Mutations in a minibinder against a cyanobacterial recombinase

The target is a resolvase/invertase-type recombinase catalytic domain-containing protein from Cyanophyceae, possibly just one domain of it.

Target sequence: MNLLDLSESAINKLVAEGHINCIQSNPNAKRVFSEEEIQEFKQNSNVYRSLKKQKVIVYLRCSTQEQERQVRRKVESYCKQNNFKATIVSELDRGQQETSRESYKFAINYIFEQTGIAGLIYLGNTDDVTDLKQIFQSKKGSFVYNANEPLTIYDK

Starting binder sequence: NYLEEMRKELKEEIKFFSEIIMALFGILVIIEQEYSDAEEEEAEKLYEIIEKLWNIIFFFRDEKEFVEKELKEVEEEINN

Computed backbone of the complex, before any changes:
């Protein structure tokens, strides 16, 4: 029963709050849902649209914790305003060599394990994030934003 | 020879630290996803956990970097 493509916890909350209805004959029985009600909920509910947020990867290469916190707050605000679910991968780089790029390598690997990523928001020198940007620039409809610039919706 | 054995052991140690660091980033990402959905008060508490994870990651990065410097010295001695 995953017509909604949501976690069991999310489905429990929807039922408890009265957004969808089910019949359950006992605590161990499967919940029974009306297919018509489920399809109507998927098509018409703002609650469902909120639960199916588009994903964004955020890579922040910061020099100080204060910088990271400031940019993190900016990115968080932007993502909430645009109904994005952010996964933030940060690192504090105090001028160390390329050998300390573990968070960058992790971000690349993580993207290949995920589906439904709408875009990238990054902080760092352009040359430092070339591979990460190329992944998203090759994807139709995705965006690549620099966190130091005004954050806008990227349509291309 | 002794230098080649040191080289091998140092490379294995670097791999070990890299695996630990990547595992720690796996945990960090889970917490970051909860942070993304959290309200301001909960988000502040989650950020404190994120900061602690960064300190742990920095410890292993420092250990890895020290071993990488040792490896560089061994490789220079082998080539001389």
């Amino acid at each position: 029963m995953n017509l909604l493509d949501l976690s069991e916890s999310a489905i429990n909350k929807l039922v408890a709050e009265g957004h969808i209805n089910c019949i359950q004959s006992n605590p161990n029985a499967k919940r029974v849902f009306s297919e018509e009600e489920i399809q109507e909920f998927k098509q018409n509910s703002n609650v469902y649209r909120s639960l199916k947020k588009q994903k964004v990867i955020v890579y922040l290469r910061c020099s100080t914790q204060e910088q990271e916190r400031q940019v993190r707050r900016k990115v968080e605000s932007y993502c909430k305003q645009n109904n994005f679910k952010a996964t933030i991968v940060s690192e504090l780089d105090r001028g160390q060599q390329e050998t300390s790029r573990e968070s960058y390598k992790f971000a690349i690997n993580y993207i290949f394990e995920q589906t439904g990523i709408a875009g990238l928001i990054y902080l760092g020198n352009t040359d430092d994030v070339t591979d990460l940007k190329q992944i998203f620039q090759s994807k139709k409809g995705s965006f690549v934003y620099n966190a130091n610039e005004p954050l806008t919706i990227y349509d291309k | 020879n002794y230098l080649e054995e040191m080289r091998k052991e140092l490379k294995e140690e670097i791999k070990f630290f890299s695996e630990i660091i990547m595992a720690l980033f796996g945990i960090l990402v889970i917490i970051e996803q909860e942070y993304s959905d959290a309200e301001e008060e909960e988000a502040e508490k989650l950020y404190e956990i994120i900061e602690k994870l960064w300190n742990i990651i920095f410890f292993f990065r420092d250990e890895k970097e020290f071993v990488e410097k040792e490896l560089k010295e061994v490789e220079e001695e082998i080539n001389n």

All structures and outcomes here came from computational prediction, not from laboratory measurement.

The first design changed the binder's V to L at position 29, in helix 1, where valine packed against the target's F106 and Y110. Predicted binding was reduced. The binder could not be placed with confidence, and the longer leucine may have crowded a spot that suited compact valine.

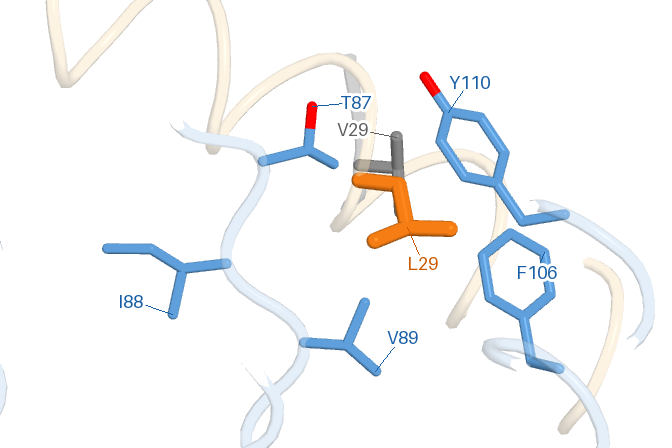
V to L at position 29 near the target's F106 and Y110, overlaid on the earlier pose, with the old side chain gray, the new one orange and target residues blue. Each close-up shows one of several predicted models, with close polar atoms joined by dashes; the text follows the consensus of the predictions, so the two can differ.

The next design, also made from the starting sequence, changed I to Q at position 50 in helix 2. The isoleucine only grazed the target's R72. This was a much poorer predicted binder, with no reliable pose. So faint a contact does not explain the loss, though isoleucine may have helped hold the binder's helices together.

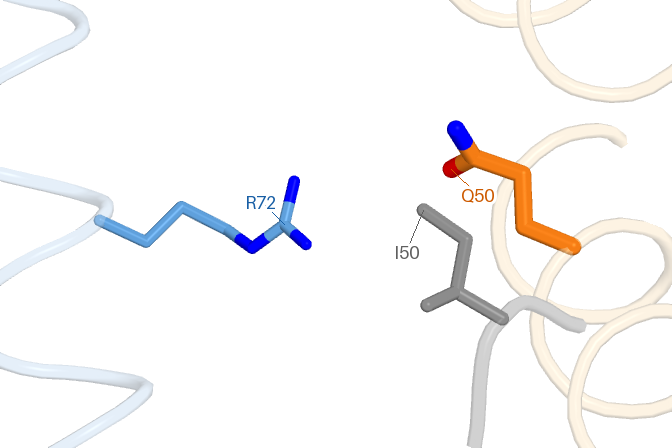
I to Q at position 50, with the target's R72.

In helix 1, the binder's F25 lay against the target's E102, S103 and F106. Changing F to L at position 25 improved predicted binding, and this became the best design so far. Leucine kept the contacts with E102 and F106. Elsewhere, the binder's E32 gained a hydrogen bond to the backbone of the target's I88, while the binder's Y35 and S36 each lost a hydrogen bond. A smaller hydrophobic side chain may have let the helix settle differently.

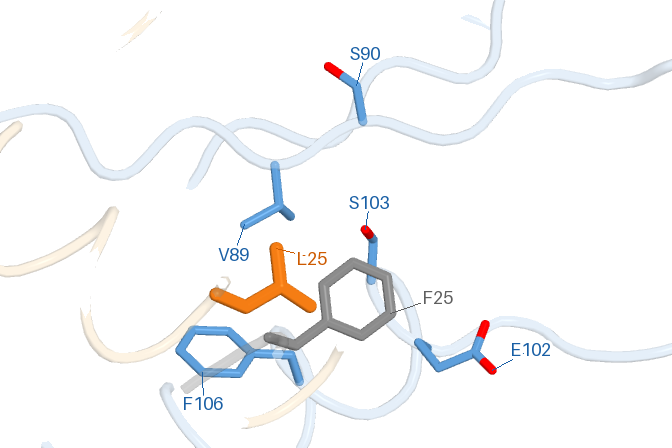
F to L at position 25, with the target's E102, S103 and F106.

Four mutations were then added together: L to K at position 25, N to Q at 55, E to D at 68 and K to M at 72. The leucine packed on the target's E102 and F106, the asparagine and glutamate hydrogen-bonded to its Q65 and T99 respectively, and the lysine had no consistent partner. The design was predicted to bind far worse and was dropped. Its placement was uncertain. A charge against F106 is a plausible cause, but the four effects could not be separated.

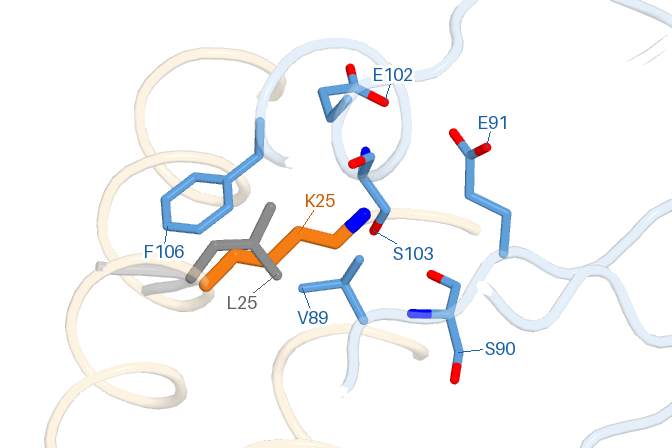
L to K at position 25, overlaid on the earlier pose near the target's E102 and F106.

Another design changed R to D at position 61 in helix 2, where arginine hydrogen-bonded to the target's S100 and formed a salt bridge with its E102. The predicted effect was strongly negative, so arginine stayed. No dependable pose emerged. In this background, swapping attraction to E102 for repulsion probably left the region without enough support.

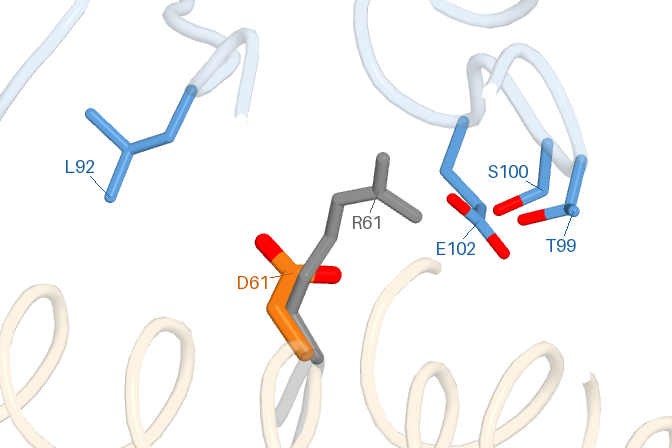
R to D at position 61, overlaid on the earlier pose near the target's S100 and E102.

N to Q at position 55 was next paired with R to V at position 61, replacing the residues that bonded to the target's Q65 and to its S100 and E102. The pair was expected to reduce affinity sharply and was set aside. The complex could not be modelled confidently. Valine cannot make arginine's polar contacts, although the longer glutamine may also have contributed.

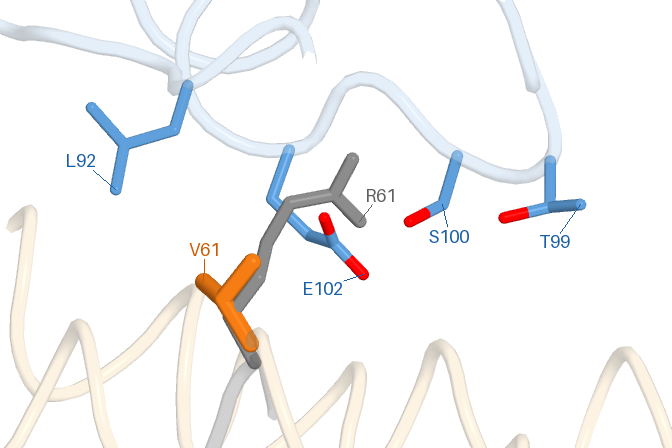
R to V at position 61, overlaid on the earlier pose near the target's S100 and E102.

In the loop between the binder's helices, A38 hydrogen-bonded through its backbone to the target's K80. With A to E at position 38, the design was a poorer predicted binder, and alanine was retained. Glutamate made no lasting target contact, despite the lysine nearby. It may have altered the loop shape that presented the backbone.

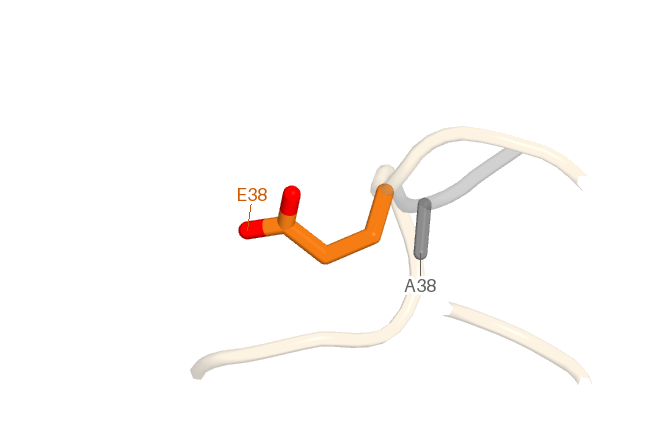
A to E at position 38, with no target residue close enough to be drawn.

L to A at position 25 shortened the side chain resting on the target's E102 and F106. Predicted binding was greatly reduced, and leucine remained. The pose became uncertain, probably because a lone methyl group could not fill the space against F106. The earlier gain from leucine was therefore not simply a matter of smaller being better.

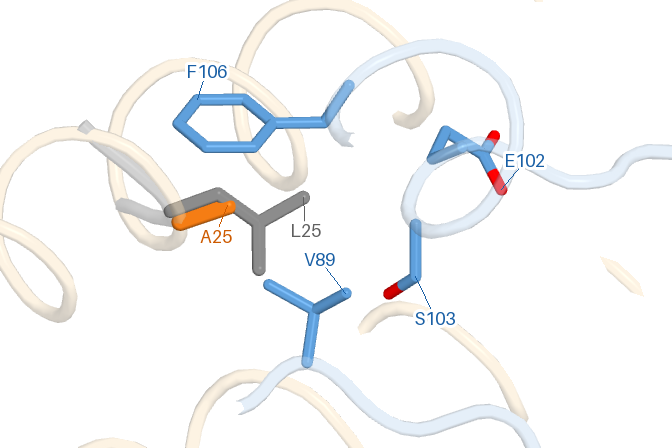
L to A at position 25, overlaid on the earlier pose near the target's E102 and F106.

One design combined four mutations in helix 2: E to H at position 51, D to A at 62, K to R at 64 and E to D at 68. In that order, the original residues brushed the target's R69 and R72, formed a salt bridge with its R94, bonded to its S100 and E102, and hydrogen-bonded to its T99. The combination was predicted to bind much worse and was discarded. It gave no trustworthy pose, and with several polar contacts altered at once, no single mutation could be blamed.

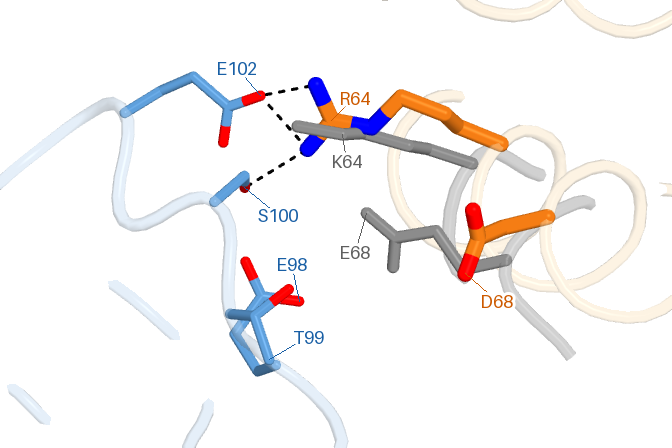
K to R at position 64 and E to D at position 68, with the target's T99, S100 and E102.

At the end of helix 1, the binder's D37 hydrogen-bonded to the target's S50 and formed a salt bridge with its K53. D to G at position 37 had a large negative predicted effect and was not kept. The binder had no well-defined placement. Glycine removed the carboxylate behind both bonds and may also have loosened the helix end.

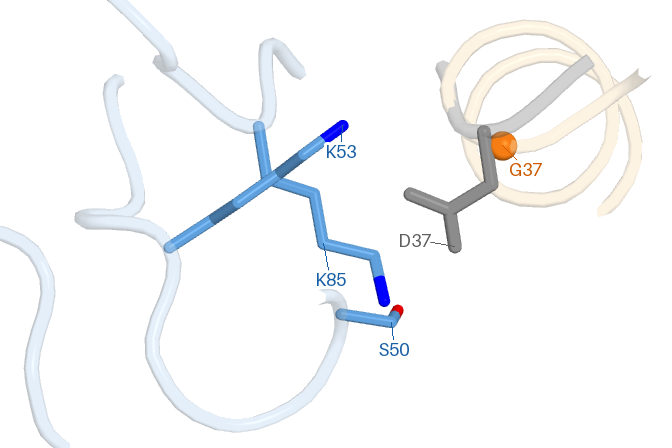
D to G at position 37, overlaid on the earlier pose near the target's S50 and K53.

M to R at position 22 replaced a helix 1 residue that packed against the target's E102 and F106. This design was expected to reduce affinity substantially, so methionine stayed. No convincing pose was found. Arginine might have paired with E102, but nonpolar packing on F106 apparently mattered more here.

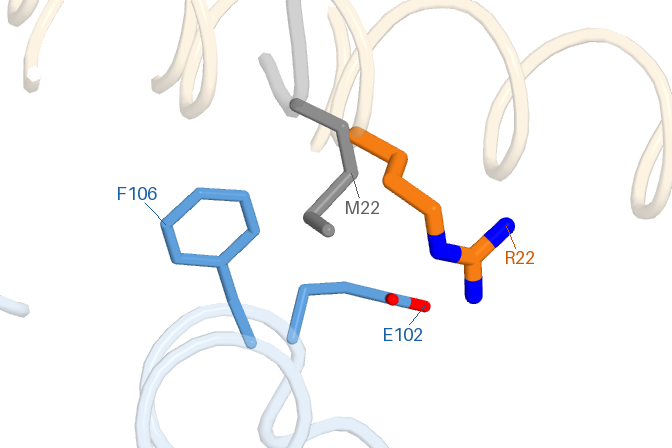
M to R at position 22, with the target's E102 and F106.

The binder's E51 made only marginal contact with the target's R69 and R72. With E to D at position 51, the design was predicted to bind better and became the best design so far. Aspartate formed salt bridges with both arginines, and the binder's N55 gained a hydrogen bond to R69. Since the charge was the same, the shorter side chain probably positioned it better.

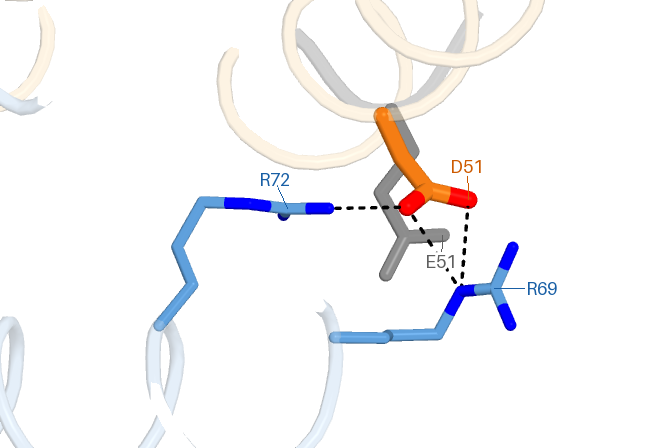
E to D at position 51, with the target's R69 and R72.

Y to W at position 35 followed, at a helix 1 site that packed on the target's E76 and K80 and made a backbone hydrogen bond to K80. Predicted binding was essentially unchanged, and tyrosine was left in place. Tryptophan reproduced those contacts, suggesting that either ring could cover this surface.

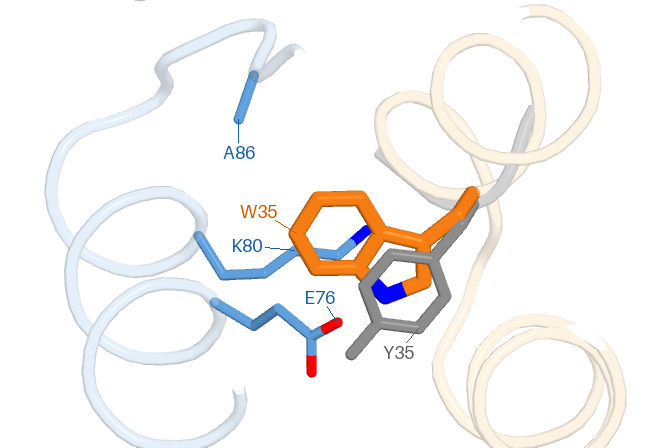
Y to W at position 35, with the target's E76 and K80.

The binder's E32 packed on the target's I88 and hydrogen-bonded to its backbone, while sitting near the like charge of the target's E76. E to Y at position 32 produced a far poorer predicted binder and was rejected. The pose was unreliable. Tyrosine removed the repulsion, but its ring was probably too bulky to preserve the bond to the target's strand.

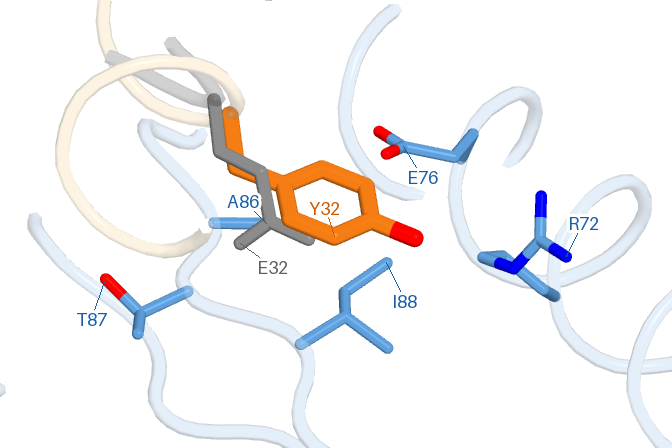
E to Y at position 32, overlaid on the earlier pose near the target's E76 and I88.

The next design changed N to D at position 55, where asparagine hydrogen-bonded to the target's Q65 and R69. The mutation was expected to enhance affinity and was carried forward. Aspartate kept the bond to Q65 and formed a salt bridge with R69, although the binder's D51 lost its own bridge to that arginine. Adding negative charge without changing shape likely suited this basic patch.

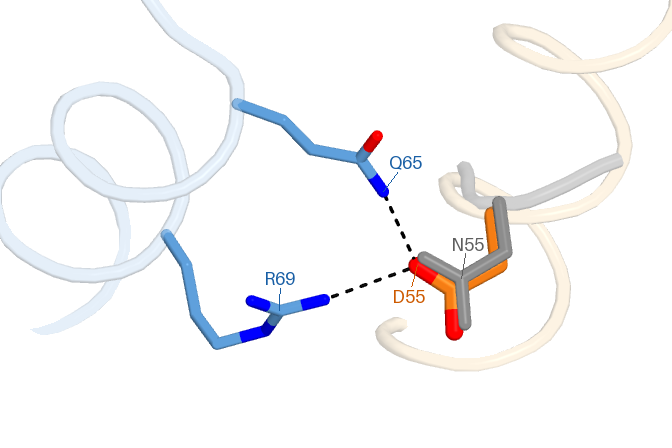
N to D at position 55, with the target's Q65 and R69.

L to M at position 25 again altered the residue packed on the target's E102 and F106. The design was predicted to bind worse, so leucine was kept. Methionine touched the target's V89, S103 and F106 but not E102, and the binder's S18 and M22 also lost contact with E102. The longer side chain may have shifted the helix away from that residue.

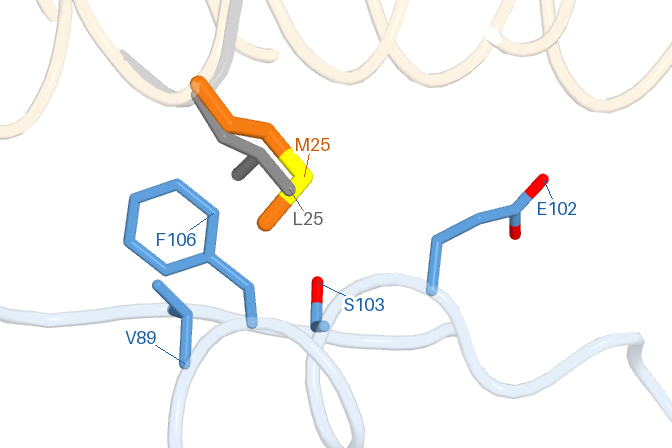
L to M at position 25, with the target's V89, E102, S103 and F106.

Two neighbors then changed together, E to Q at position 32 and Q to D at 33. The glutamate bonded to the target's I88 backbone near its E76, and the glutamine packed on its K85. The predicted effect was positive, making this the best design so far. The binder's Q32 kept the I88 contacts without the charge conflict, its D33 formed a salt bridge with K85, and its V29 gained packing on the target's T87. Either mutation, or both, could account for the gain.

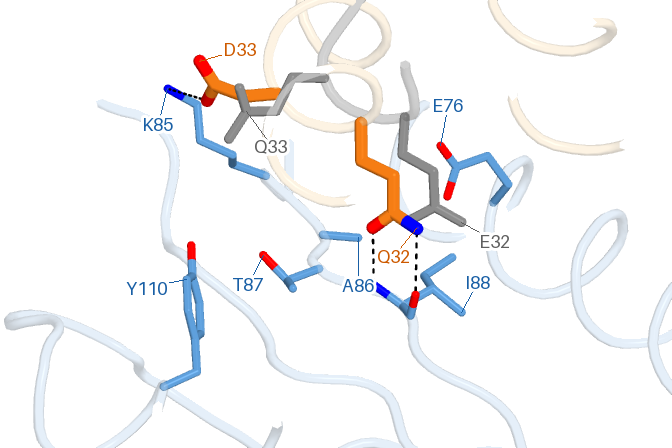
E to Q at position 32 and Q to D at position 33, with the target's E76, K85 and I88.

A further design combined Y to W at position 35, Y to M at 47, R to D at 61 and D to N at 62. The binder's Y35 rested on the target's E76 and K80, and its Y47 contacted the target's R72, R73 and E76. The arginine and aspartate formed salt bridges with the target's E102 and R94, respectively. Predicted binding was improved, and all four were carried forward.

Tryptophan kept tyrosine's contacts, and methionine packed only on R73. The binder's D61 took over the bridge to R94, which N62 hardly reached, though D61 also lay near the like charge of E102. Aspartate at 61 had been very unfavorable alone in an earlier background. Neutralizing position 62 may have freed R94 for it, but no design isolated that effect.

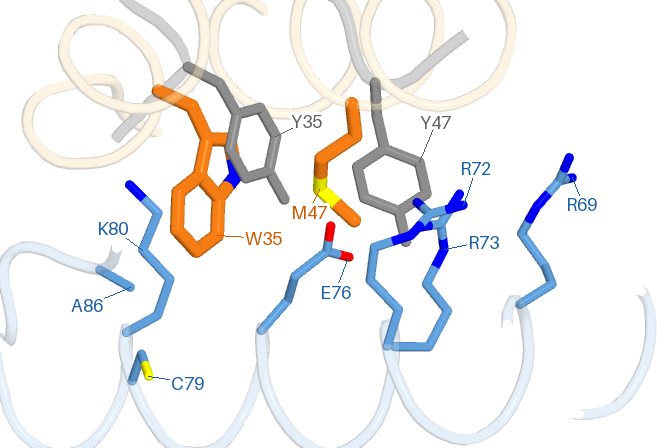
Y to W at position 35 and Y to M at position 47, with the target's R72, R73, E76 and K80.

L to I at position 28 changed a helix 1 residue that lightly touched the target's I88. The predicted effect was about neutral, and leucine was retained. Isoleucine made the same faint contact, suggesting little preference between the two shapes.

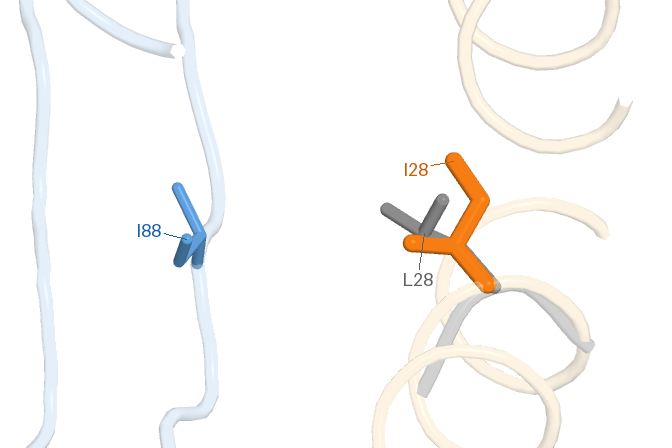
L to I at position 28, with the target's I88.

The best design overall was thus the one that added W35, M47, D61 and N62 to the binder's earlier L25, Q32, D33, D51 and D55. It had a confidently modelled interface and was predicted to bind far better than the starting design.

Final binder sequence: NYLEEMRKELKEEIKFFSEIIMALLGILVIIQDEWSDAEEEEAEKLMEIIDKLWDIIFFFDNEKEFVEKELKEVEEEINN

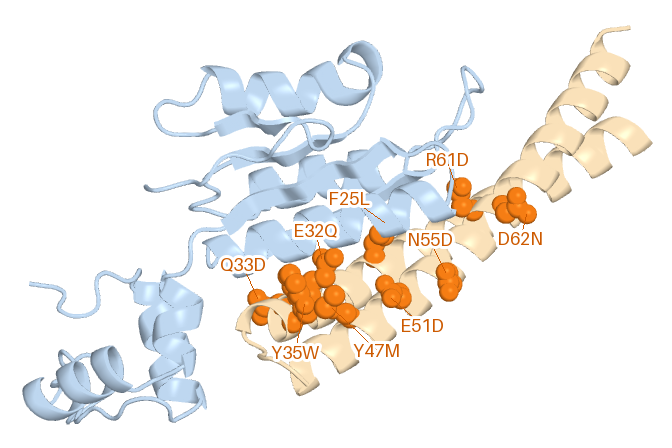
The final complex, with the target pale blue, the binder pale orange and side chains that differ from the start as orange spheres.

On helix 1, the predictions favored well-fitted hydrophobic side chains against the target's F106 and Y110: methionine at 22, leucine at 25 and valine at 29. Arginine at 22, alanine or methionine at 25 and leucine at 29 were disfavored. Along the target's strand, they favored glutamine at 32 bonding to the I88 backbone, together with aspartate at 33 facing K85, and disfavored tyrosine at 32. Either tyrosine or tryptophan served at 35, while aspartate at 37 and alanine at 38 were worth preserving beside the target's K53 and K80.

On helix 2, the predictions favored short acidic side chains at 51 and 55 against the target's R69, R72 and R73, and isoleucine over glutamine at 50. The binder's W54 and F58 supplied aromatic packing throughout but were never varied. Near the target's R94 and E102, the final model paired the binder's D61 and E65 with the former and its K64 with the latter. Charges there are best considered together, since reversing position 61 alone was predicted to be very costly.